# Nanobody design against 2-(R)-hydroxypropyl-CoM dehydrogenase

Target, 2-(R)-hydroxypropyl-CoM dehydrogenase: MSGRLSGKIAIITGAGQQPGSTPGNGRATAIRFAQEGATCVLVDINRDFAEETREMIGEDKALVLAADVTEEAACRNIVGETLDTFGRIDILHNNVGMSKGDRATTDLDADVWDRIMTLNLKSMFMLCKAALPSMRERRSGSIINISSTSSLSMRPTVAYKTSKGAINTFTQHIAAENARFGVRANVIVPGLIDTPMAIERRAAETGRTREEIRAERDAMVPMGHMGEALDVANAAVFLASDEAKYITGALLPVDGGLLLKRG

Starting nanobody (VHH): EVQLLESGGGLVQPGGSLRLSCAASGFYFEEWVMSWVRQAPGKGPEWVSGIAGPGDKTYYADSVKGRFTISRDNSKNTLYLQMNSLRAEDTAVYYCARMEPDDDYLGYGYRGQGTLVTVSS

Predicted starting complex, target first:
């Protein structure tokens, strides 16, 4: 019987999603956390998208906070509202990220670099900064930061992979810094996952069918298919749970072997 | 280092045929999805065709289906594009590309310098 996160309070960023035929990683993670007994604080810049996730979870198991995580005051408020409502924070799942507008180094506008770095990296720093004092005081907490296989492999565009590599290093720093307080911090490193962001954006921008895009992405993966958002969510459940009590500073690939490709 | 060298372009009359080749080196060619991308003068890049590492699955843009055939010879590290029933709108520089995981729509990370195909009377 599930209950691996019973009684835990979890903040999940990027917990809503744009429409699509498959779930996004943040929504899937929030649903799995709730199924395991967690109470979820669902953060998204679009309130309606997060409310849809809350409907799937059940109203008594989730709180929606519409917020722009690029603003430090908003990050402090997310943590403050969580503490005011529930008195604790057990899990911080930092999932927000984007790559739109990324280019090769010499072609990339510095403003686009700043936007990507702010959304992908700075937001995680600000939320961790806000949440860690409470976790330290309670001597308990699990931070899960979503990176990417692009942080560890070649990618022709520069800002996204740099931000994701920085997330890896940042997470290991806070893991070491907070280990003596019993607070853990780990990275999930997703490969090619079948999400609306991955498929719908490419379809819109290239004019290719969704089926063509999915088939081509499946072919890149050693296991022969893309992962699902549930694959990422299940890894997050494990890292959030007490089953992972001795795991901190880890980079956990969820990639169907993608990082093992040679060349 | 990854190298991709396209060849086989040229001038051809409408209705004609050409076969493009791409010599690959510096990586384990058989493990990678390969693609052809073309760029007509004054236009952005257009994906043409793709092929899985083993060569068992092929993909085509609607504009070339039935006229173009992608293939590969993994023993020779070579990618091919057979282009039949060529039309003026097929005029472009054709690039061989290695499909990178998590690539944005704007580009394929490793591509050659291209080979020009001109379809004209």
């Amino acid at each position: 019987m599930s209950g691996r996160l019973s009684g835990k309070i979890a903040i999940i960023t990027g917990a809503g999603q744009q429409p699509g035929s498959t779930p996004g990683n943040g929504r899937a993670t929030a649903i799995r956390f709730a199924q395991e007994g967690a109470t979820c604080v669902l953060v998204d810049i679009n309130r309606d998208f997060a409310e849809e996730t809350r409907e799937m979870i059940g109203e008594d198991k989730a709180l929606v906070l519409a917020a722009d995580v690029t603003e430090e005051a908003a990050c402090r408020n997310i943590v403050g509202e969580t503490l005011d409502t529930f008195g604790r924070i057990d899990i911080l799942h930092n999932n927000v990220g984007m790559s739109k507008g990324d280019r090769a180094t010499t072609d990339l506008d510095a403003d686009v670099w700043d936007r990507i770095m702010t959304l992908n990296l700075k937001s995680m720093f600000m939320l961790c900064k806000a949440a860690l004092p409470s976790m330290r005081e309670r001597r308990s907490g699990s931070i899960i930061n979503i990176s990417s296989t692009s942080s560890l492999s070649m990618r022709p565009t520069v800002a996204y992979k740099t931000s994701k590599g920085a997330i890896n290093t940042f997470t290991q720093h806070i893991a070491a810094e907070n280990a003596r307080f019993g607070v853990r911090a780990n990275v999930i490193v997703p490969g090619l996952i079948d999400t609306p962001m991955a498929i719908e954006r490419r379809a819109a921008e290239t004019g290719r069918t969704r089926e063509e895009i999915r088939a081509e992405r499946d072919a890149m993966v050693p296991m022969g298919h893309m992962g699902e958002a549930l694959d990422v969510a299940n890894a997050a459940v494990f890292l959030a749970s007490d089953e992972a009590k001795y795991i901190t500073g880890a980079l956990l690939p969820v990639d169907g072997g993608l990082l093992l490709k040679r060349g | 280092e990854v190298q991709l060298l396209e060849s086989g372009g040229g001038l051809v009359q409408p209705g004609g045929s050409l076969r493009l080749s791409c010599a690959a080196s510096g990586f384990y060619f058989e493990e990678w999805v390969m693609s052809w991308v073309r760029q007509a003068p004054g236009k952005g890049p257009e994906w043409v065709s793709g092929i899985a590492g083993p060569g068992d699955k092929t993909y085509y843009a609607d504009s070339v289906k039935g006229r173009f055939t992608i293939s590969r010879d993994n023993s020779k590290n070579t990618l091919y594009l057979q282009m039949n029933s060529l039309r003026a709108e097929d005029t472009a520089v054709y690039y061989c590309a290695r499909m990178e995981p998590d690539d944005d729509y704007l580009g394929y990370g490793y591509r050659g310098q291209g080979t020009l195909v001109t379809v004209s009377s």

The site combined charged and nonpolar surfaces. The binder's CDR1 met the target's C-terminal Lys261 and Arg262, while binder Val33, Tyr59 and Met99 lay against a target helix bearing Ala215, Glu216, Ala219 and Met220. The acidic CDR3 reached toward target Ser99, Thr149, Pro156 and Arg201. Numbering is sequential along each chain and follows no antibody scheme.

All structures and binding effects described here were computed, not measured.

## Trial 1: M99L and G109Q

The CDR3 edits M99L and G109Q together improved the modelled interface, and the variant became the current lead. Binder Leu99 packed against target Glu216 and Met220 as methionine had, while Gln109 rested on target Pro156, which glycine had only grazed. Either the branched leucine or the added glutamine contact may have helped, since neither edit was tried alone.

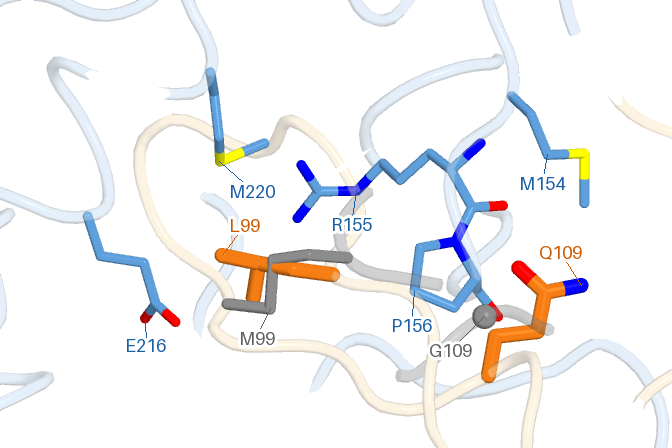
M99L and G109Q near target Pro156, Glu216 and Met220, with old side chains gray, new ones orange and target residues blue. Here and below, any dashes link polar atoms that lie close in one sampled model; a bond that most other predictions lack is treated as absent in the text.

## Trial 2: A52I

A52I, in CDR2, was inferior to the current lead by the score. Binder Ala52 had just brushed target Ala219, and the isoleucine variant could not be placed reliably. There may have been too little room beside the helix for a branched side chain.

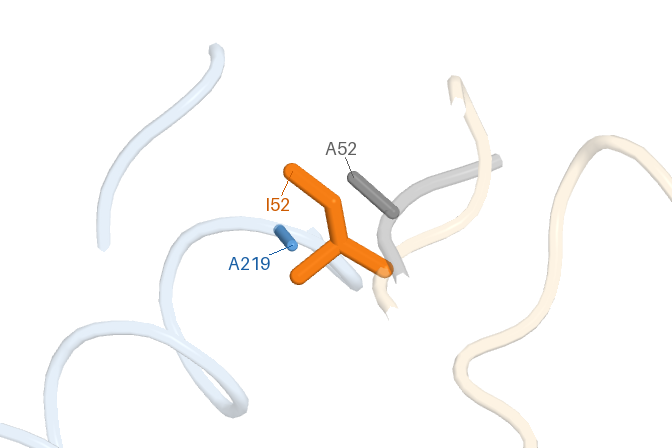
A52I beside target Ala219.

## Trial 3: W32Y

The predicted effect of W32Y, in CDR1, was negative. Binder Trp32 had hydrogen-bonded to the backbone of target Arg262 and lain against Gly263. With tyrosine, the binding mode was uncertain. Its hydroxyl probably could not stand in for the differently positioned indole NH.

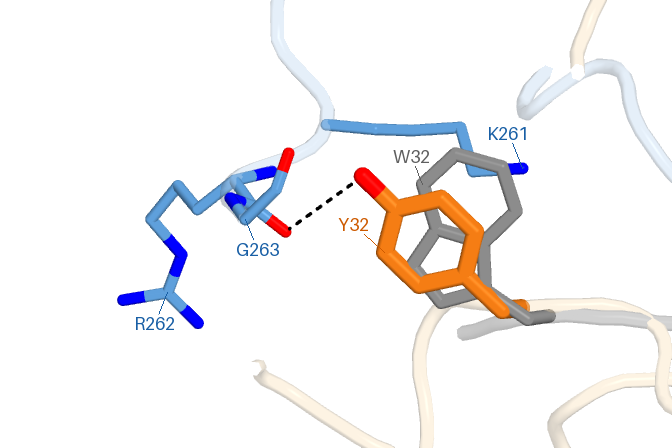
W32Y with target Lys261, Arg262 and Gly263.

## Trial 4: Y28N and Y110N

With Y28N in CDR1 and Y110N in CDR3, the modelled interface deteriorated sharply. Binder Tyr28 had leaned on target Arg262, and Tyr110 on target Met154. No dependable complex emerged once both rings became small amides. Lost packing surface was a plausible cause, although the edits' separate shares were unknown.

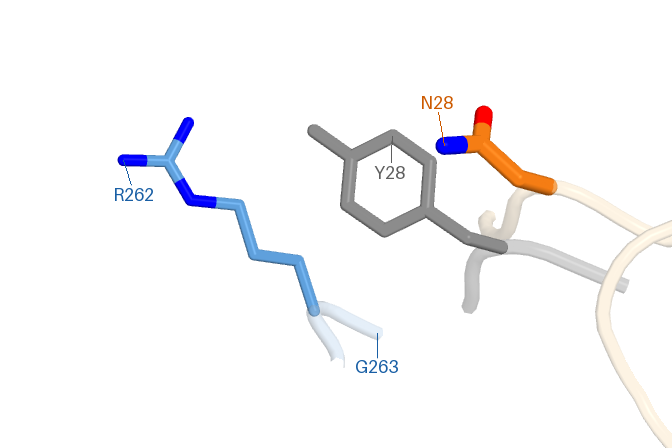
Y28N with target Arg262 and Gly263.

## Trial 5: D103Y

D103Y, in CDR3, had a negative predicted effect. Binder Asp103 had touched target Leu192 and used its backbone to hydrogen-bond to Arg202, whereas tyrosine settled on target Pro156.

Binder Tyr105 gained packing on target Thr206, but binder Asp102 lost its backbone hydrogen bond to target Arg202. Binder Asp104 also lost its hydrogen bond to target Ser99 and its salt bridge with Arg155. Accommodating the ring apparently cost the loop polar contacts worth more than the new packing.

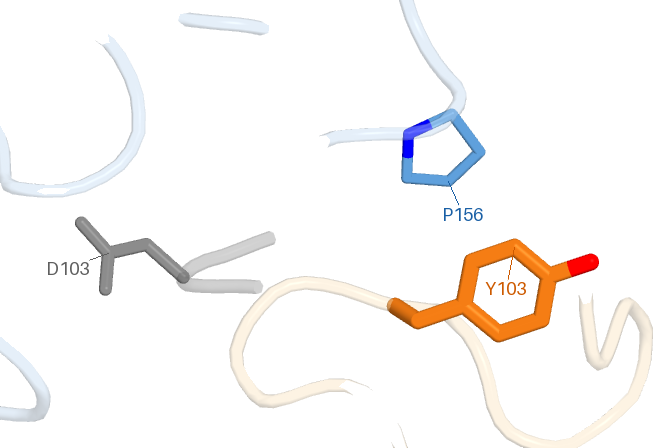
D103Y near target Pro156, with the old binder laid onto the new pose.

## Trial 6: V33F

By the score, the CDR1 edit V33F was far inferior. Binder Val33 had sat against target Ala219 and Met220, and the variant found no convincing placement. Phenylalanine suits nonpolar neighbours chemically, so its bulk was the likelier problem.

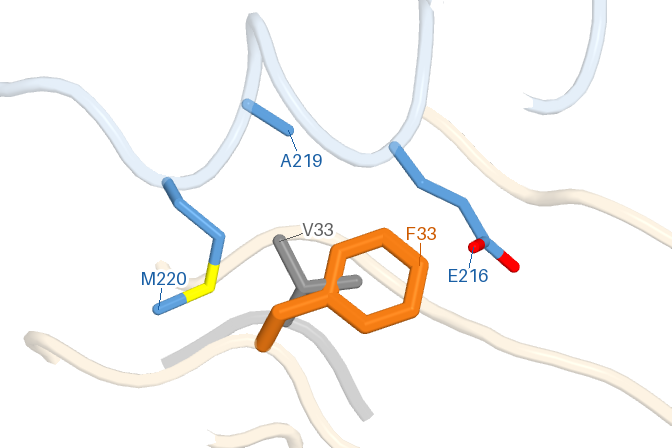
V33F with target Glu216, Ala219 and Met220.

## Trial 7: E31Y

E31Y, also in CDR1, had a strongly negative predicted effect. Binder Glu31 had packed against target Lys261 and Arg262, made hydrogen bonds to both involving backbone atoms, and formed a salt bridge with Arg262. The tyrosine variant gave no trustworthy model, suggesting that this basic end of the target favored an acidic partner.

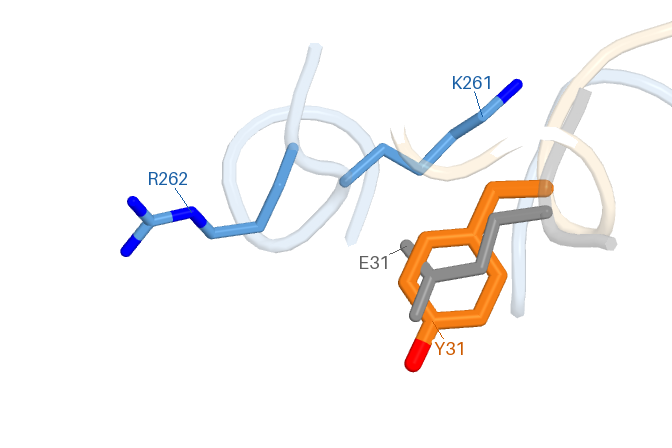
E31Y beside target Lys261 and Arg262.

## Trial 8: L99Q

The modelled interface deteriorated greatly with L99Q in CDR3. Binder Leu99 had nestled against target Glu216 and Met220, while glutamine left the binder's position unresolved. Methionine and leucine had both packed here, so the cost of burying a polar amide was a likely explanation.

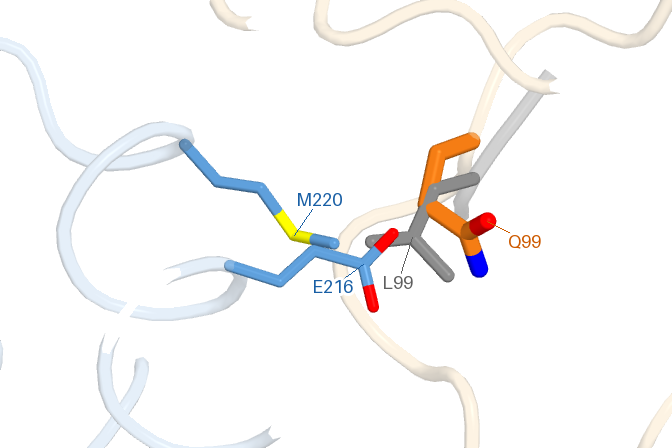
L99Q with target Glu216 and Met220.

## Trial 9: R98T

R98T, at the base of CDR3, proved far inferior by the score. Binder Arg98 had made only glancing contact with target Gly263, yet the variant could not be positioned with confidence. That contact did not explain so large a loss; the arginine may have supported the loop's shape.

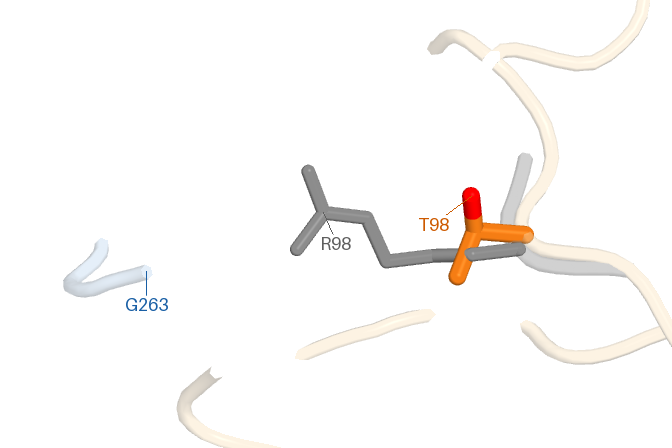
R98T near target Gly263, with the variant laid onto the earlier design's pose.

## Trial 10: E31L and L106I

Combining E31L in CDR1 with L106I in CDR3 produced a large negative predicted effect. Binder Glu31 had supplied the salt bridge to target Arg262, and Leu106 had lain on target Arg202 and Thr206. No reliable arrangement was found for the variant. The result echoed the loss of the acid in trial 7, but altered branching at binder position 106 could also have contributed.

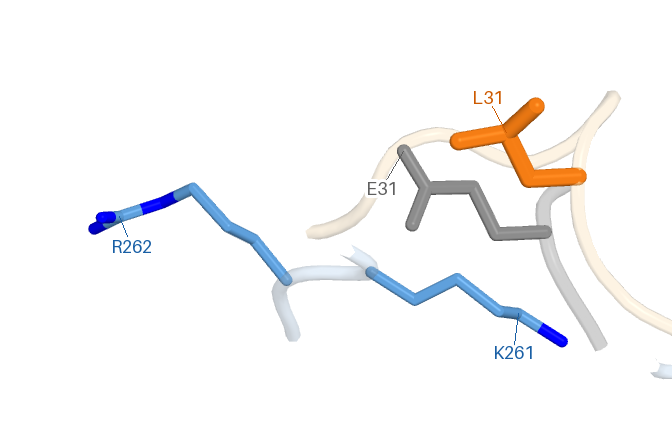
E31L beside target Lys261 and Arg262.

## Trial 11: Y59K

Y59K, in CDR2, made the modelled interface deteriorate severely. Binder Tyr59 had covered target Ala215 and Glu216 and hydrogen-bonded to the Ala215 backbone. The lysine variant had no well-defined binding mode. A flexible, charged chain presumably could not replace the flat ring and its hydroxyl, even with a target glutamate nearby.

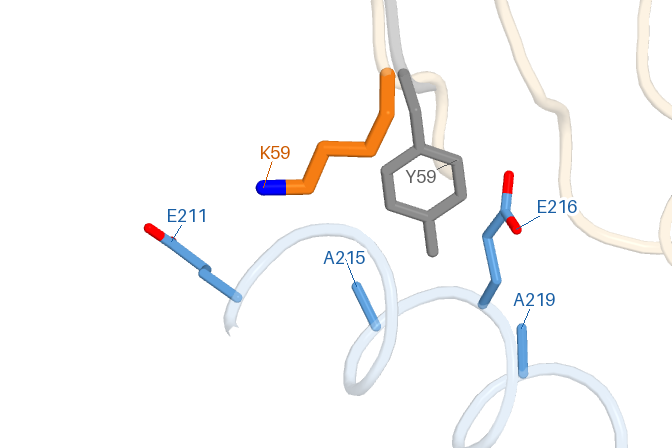
Y59K with target Glu211, Ala215, Glu216 and Ala219.

## Trial 12: P101G

P101G, in CDR3, was far superior by the score and was carried forward into the current lead. Binder Pro101 had pressed against target Met220 and Leu258, which glycine scarcely reached. Elsewhere, binder Asp102 gained packing on target Thr149 and Ser150, as did binder Trp32 on target Arg262.

Backbone hydrogen bonds from binder Glu31 to target Lys261 and from binder Asp102 to target Arg202 disappeared, along with a salt bridge between binder Lys65 and target Glu212. Glycine allows backbone angles that proline forbids, so the gain probably came from letting the neighbouring aspartates settle differently.

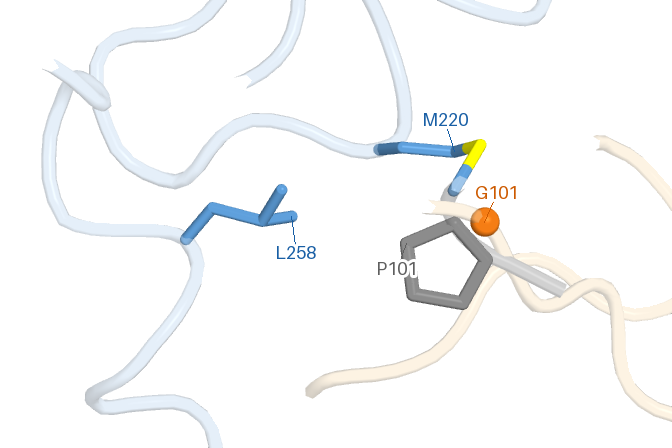
P101G near target Met220 and Leu258.

## Trial 13: D103N

The predicted effect of D103N was negative. In the current lead, binder Asp103 hydrogen-bonded to target Ser148 and Tyr160, packed against both and Gly191, and bonded through its backbone to target Thr149. Asparagine instead made a backbone hydrogen bond to target Arg217.

Packing of binder Trp32 on target Arg262 and binder Asp102 on target Thr149 was also lost. Since the side chains are similar in size, the target's hydroxyl groups seemed to prefer a charged acceptor.

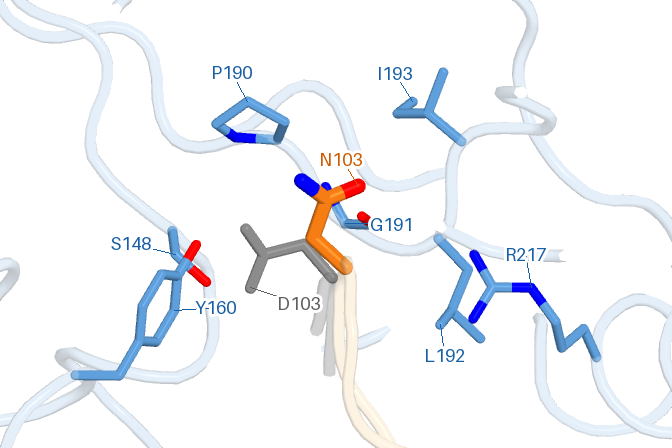
D103N among target Ser148, Tyr160, Gly191 and Arg217.

## Trial 14: V33I

With V33I, the modelled interface deteriorated. Binder Ile33 touched target Ala219 and Met220 just as valine had, so the contacts alone gave no reason. Taken with the phenylalanine result, this suggested that even one extra carbon crowded the helix.

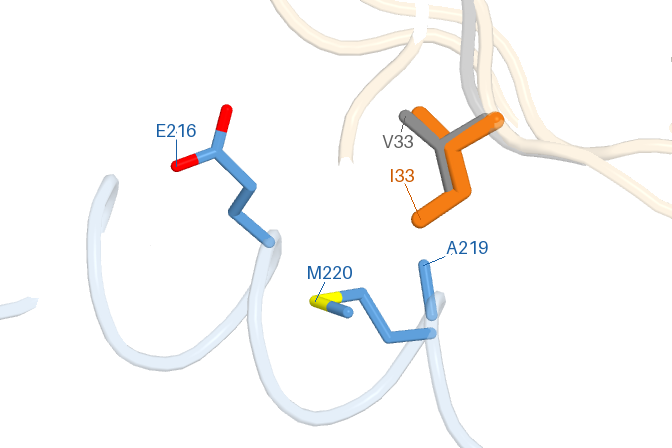
V33I with target Glu216, Ala219 and Met220.

## Trial 15: Y28A and Q109Y

The pair Y28A and Q109Y was inferior by the score. Binder Ala28 still touched target Arg262 and added a hydrogen bond between their backbones. Binder Tyr109 packed against target Met154, Arg155 and Pro156, which glutamine had only skimmed in the current lead.

Binder Leu106 and Tyr110 gained contact with target Arg217 and Met154, respectively, but binder Glu31 stopped packing against target Arg262. That loss, or removal of the Tyr28 ring, may have outweighed the additions; neither edit was isolated.

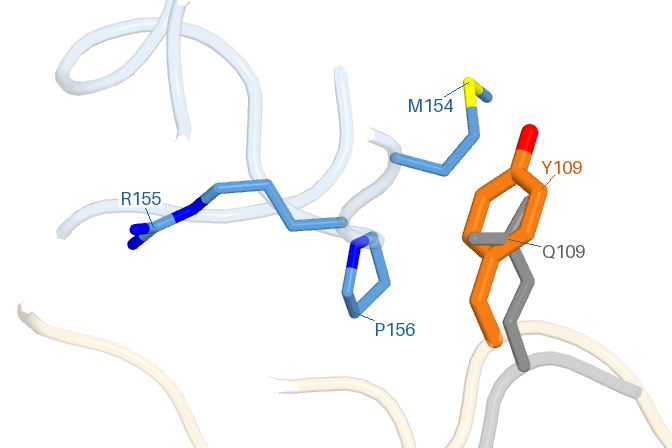
Q109Y beside target Met154, Arg155 and Pro156.

## Trial 16: V33A

V33A had a positive predicted effect, and the variant became the current lead. Binder Ala33 kept contact with target Ala219 but gave up Met220. Binder Ala52 and Tyr59 gained packing on target Ala219 and Glu216, respectively, and binder Lys57 hydrogen-bonded to the backbone of target Gly224. Binder Asp104 lost a backbone hydrogen bond to target Arg201.

The smaller side chain probably let CDR2 approach the helix more closely, consistent with the setbacks from isoleucine and phenylalanine.

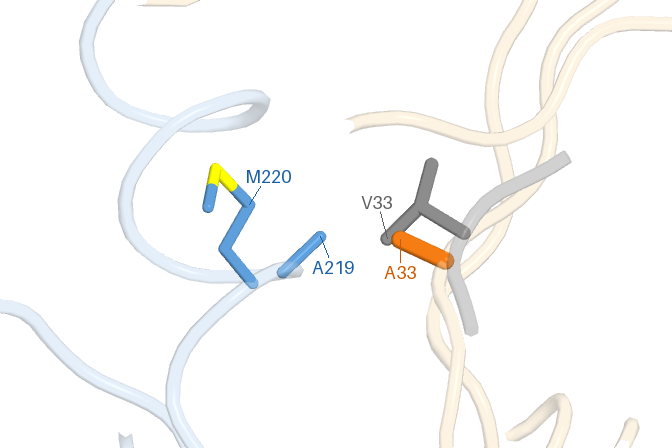
V33A with target Ala219 and Met220.

## Trial 17: D103N

D103N, repeated on the current lead carrying Ala33, was again inferior by the score. Binder residue 103 once more traded its contacts with target Ser148, Thr149, Tyr160 and Gly191 for a backbone hydrogen bond to Arg217. Binder Tyr108 gained a hydrogen bond to target Arg208, while binder Leu106 came away from target Arg217. The repeat strengthened the inference that this spot favored a carboxylate.

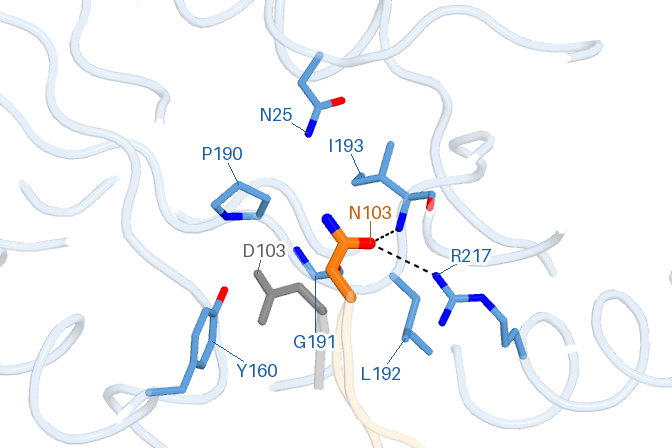
D103N among target Tyr160, Gly191, Leu192 and Arg217.

## Final design and the target's preferences

The best design came from trial 16 and carried V33A, M99L, P101G and G109Q. It was far superior to the start by the score, and its interface was predicted with confidence.

Final sequence: EVQLLESGGGLVQPGGSLRLSCAASGFYFEEWAMSWVRQAPGKGPEWVSGIAGPGDKTYYADSVKGRFTISRDNSKNTLYLQMNSLRAEDTAVYYCARLEGDDDYLGYQYRGQGTLVTVSS

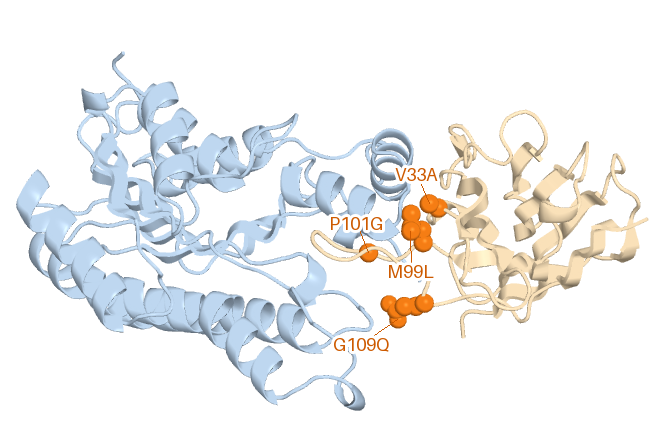
The final complex, with the target pale blue, the binder pale orange and side chains differing from the start shown as orange spheres.

At the target's C terminus, the predictions favored an acid at binder position 31 and tryptophan at 32, with Tyr28 alongside. Against the target helix from Ala215 to Met220, they favored small binder residues at 33 and 52, tyrosine at 59 and a nonpolar side chain such as leucine at 99.

In CDR3, they favored glycine at 101, followed by the acidic stretch. Binder Asp103 engaged target Ser148 and Tyr160. Binder Asp102 and Asp104, which were never edited, paired with target Arg155, and Asp104 also with target Arg201. Binder Arg98 appeared worth keeping despite its minimal contact.

The predictions argued against bulk at binder positions 33 and 52, a polar amide at 99, lysine at 59, and removal of the charge at 31 or 103.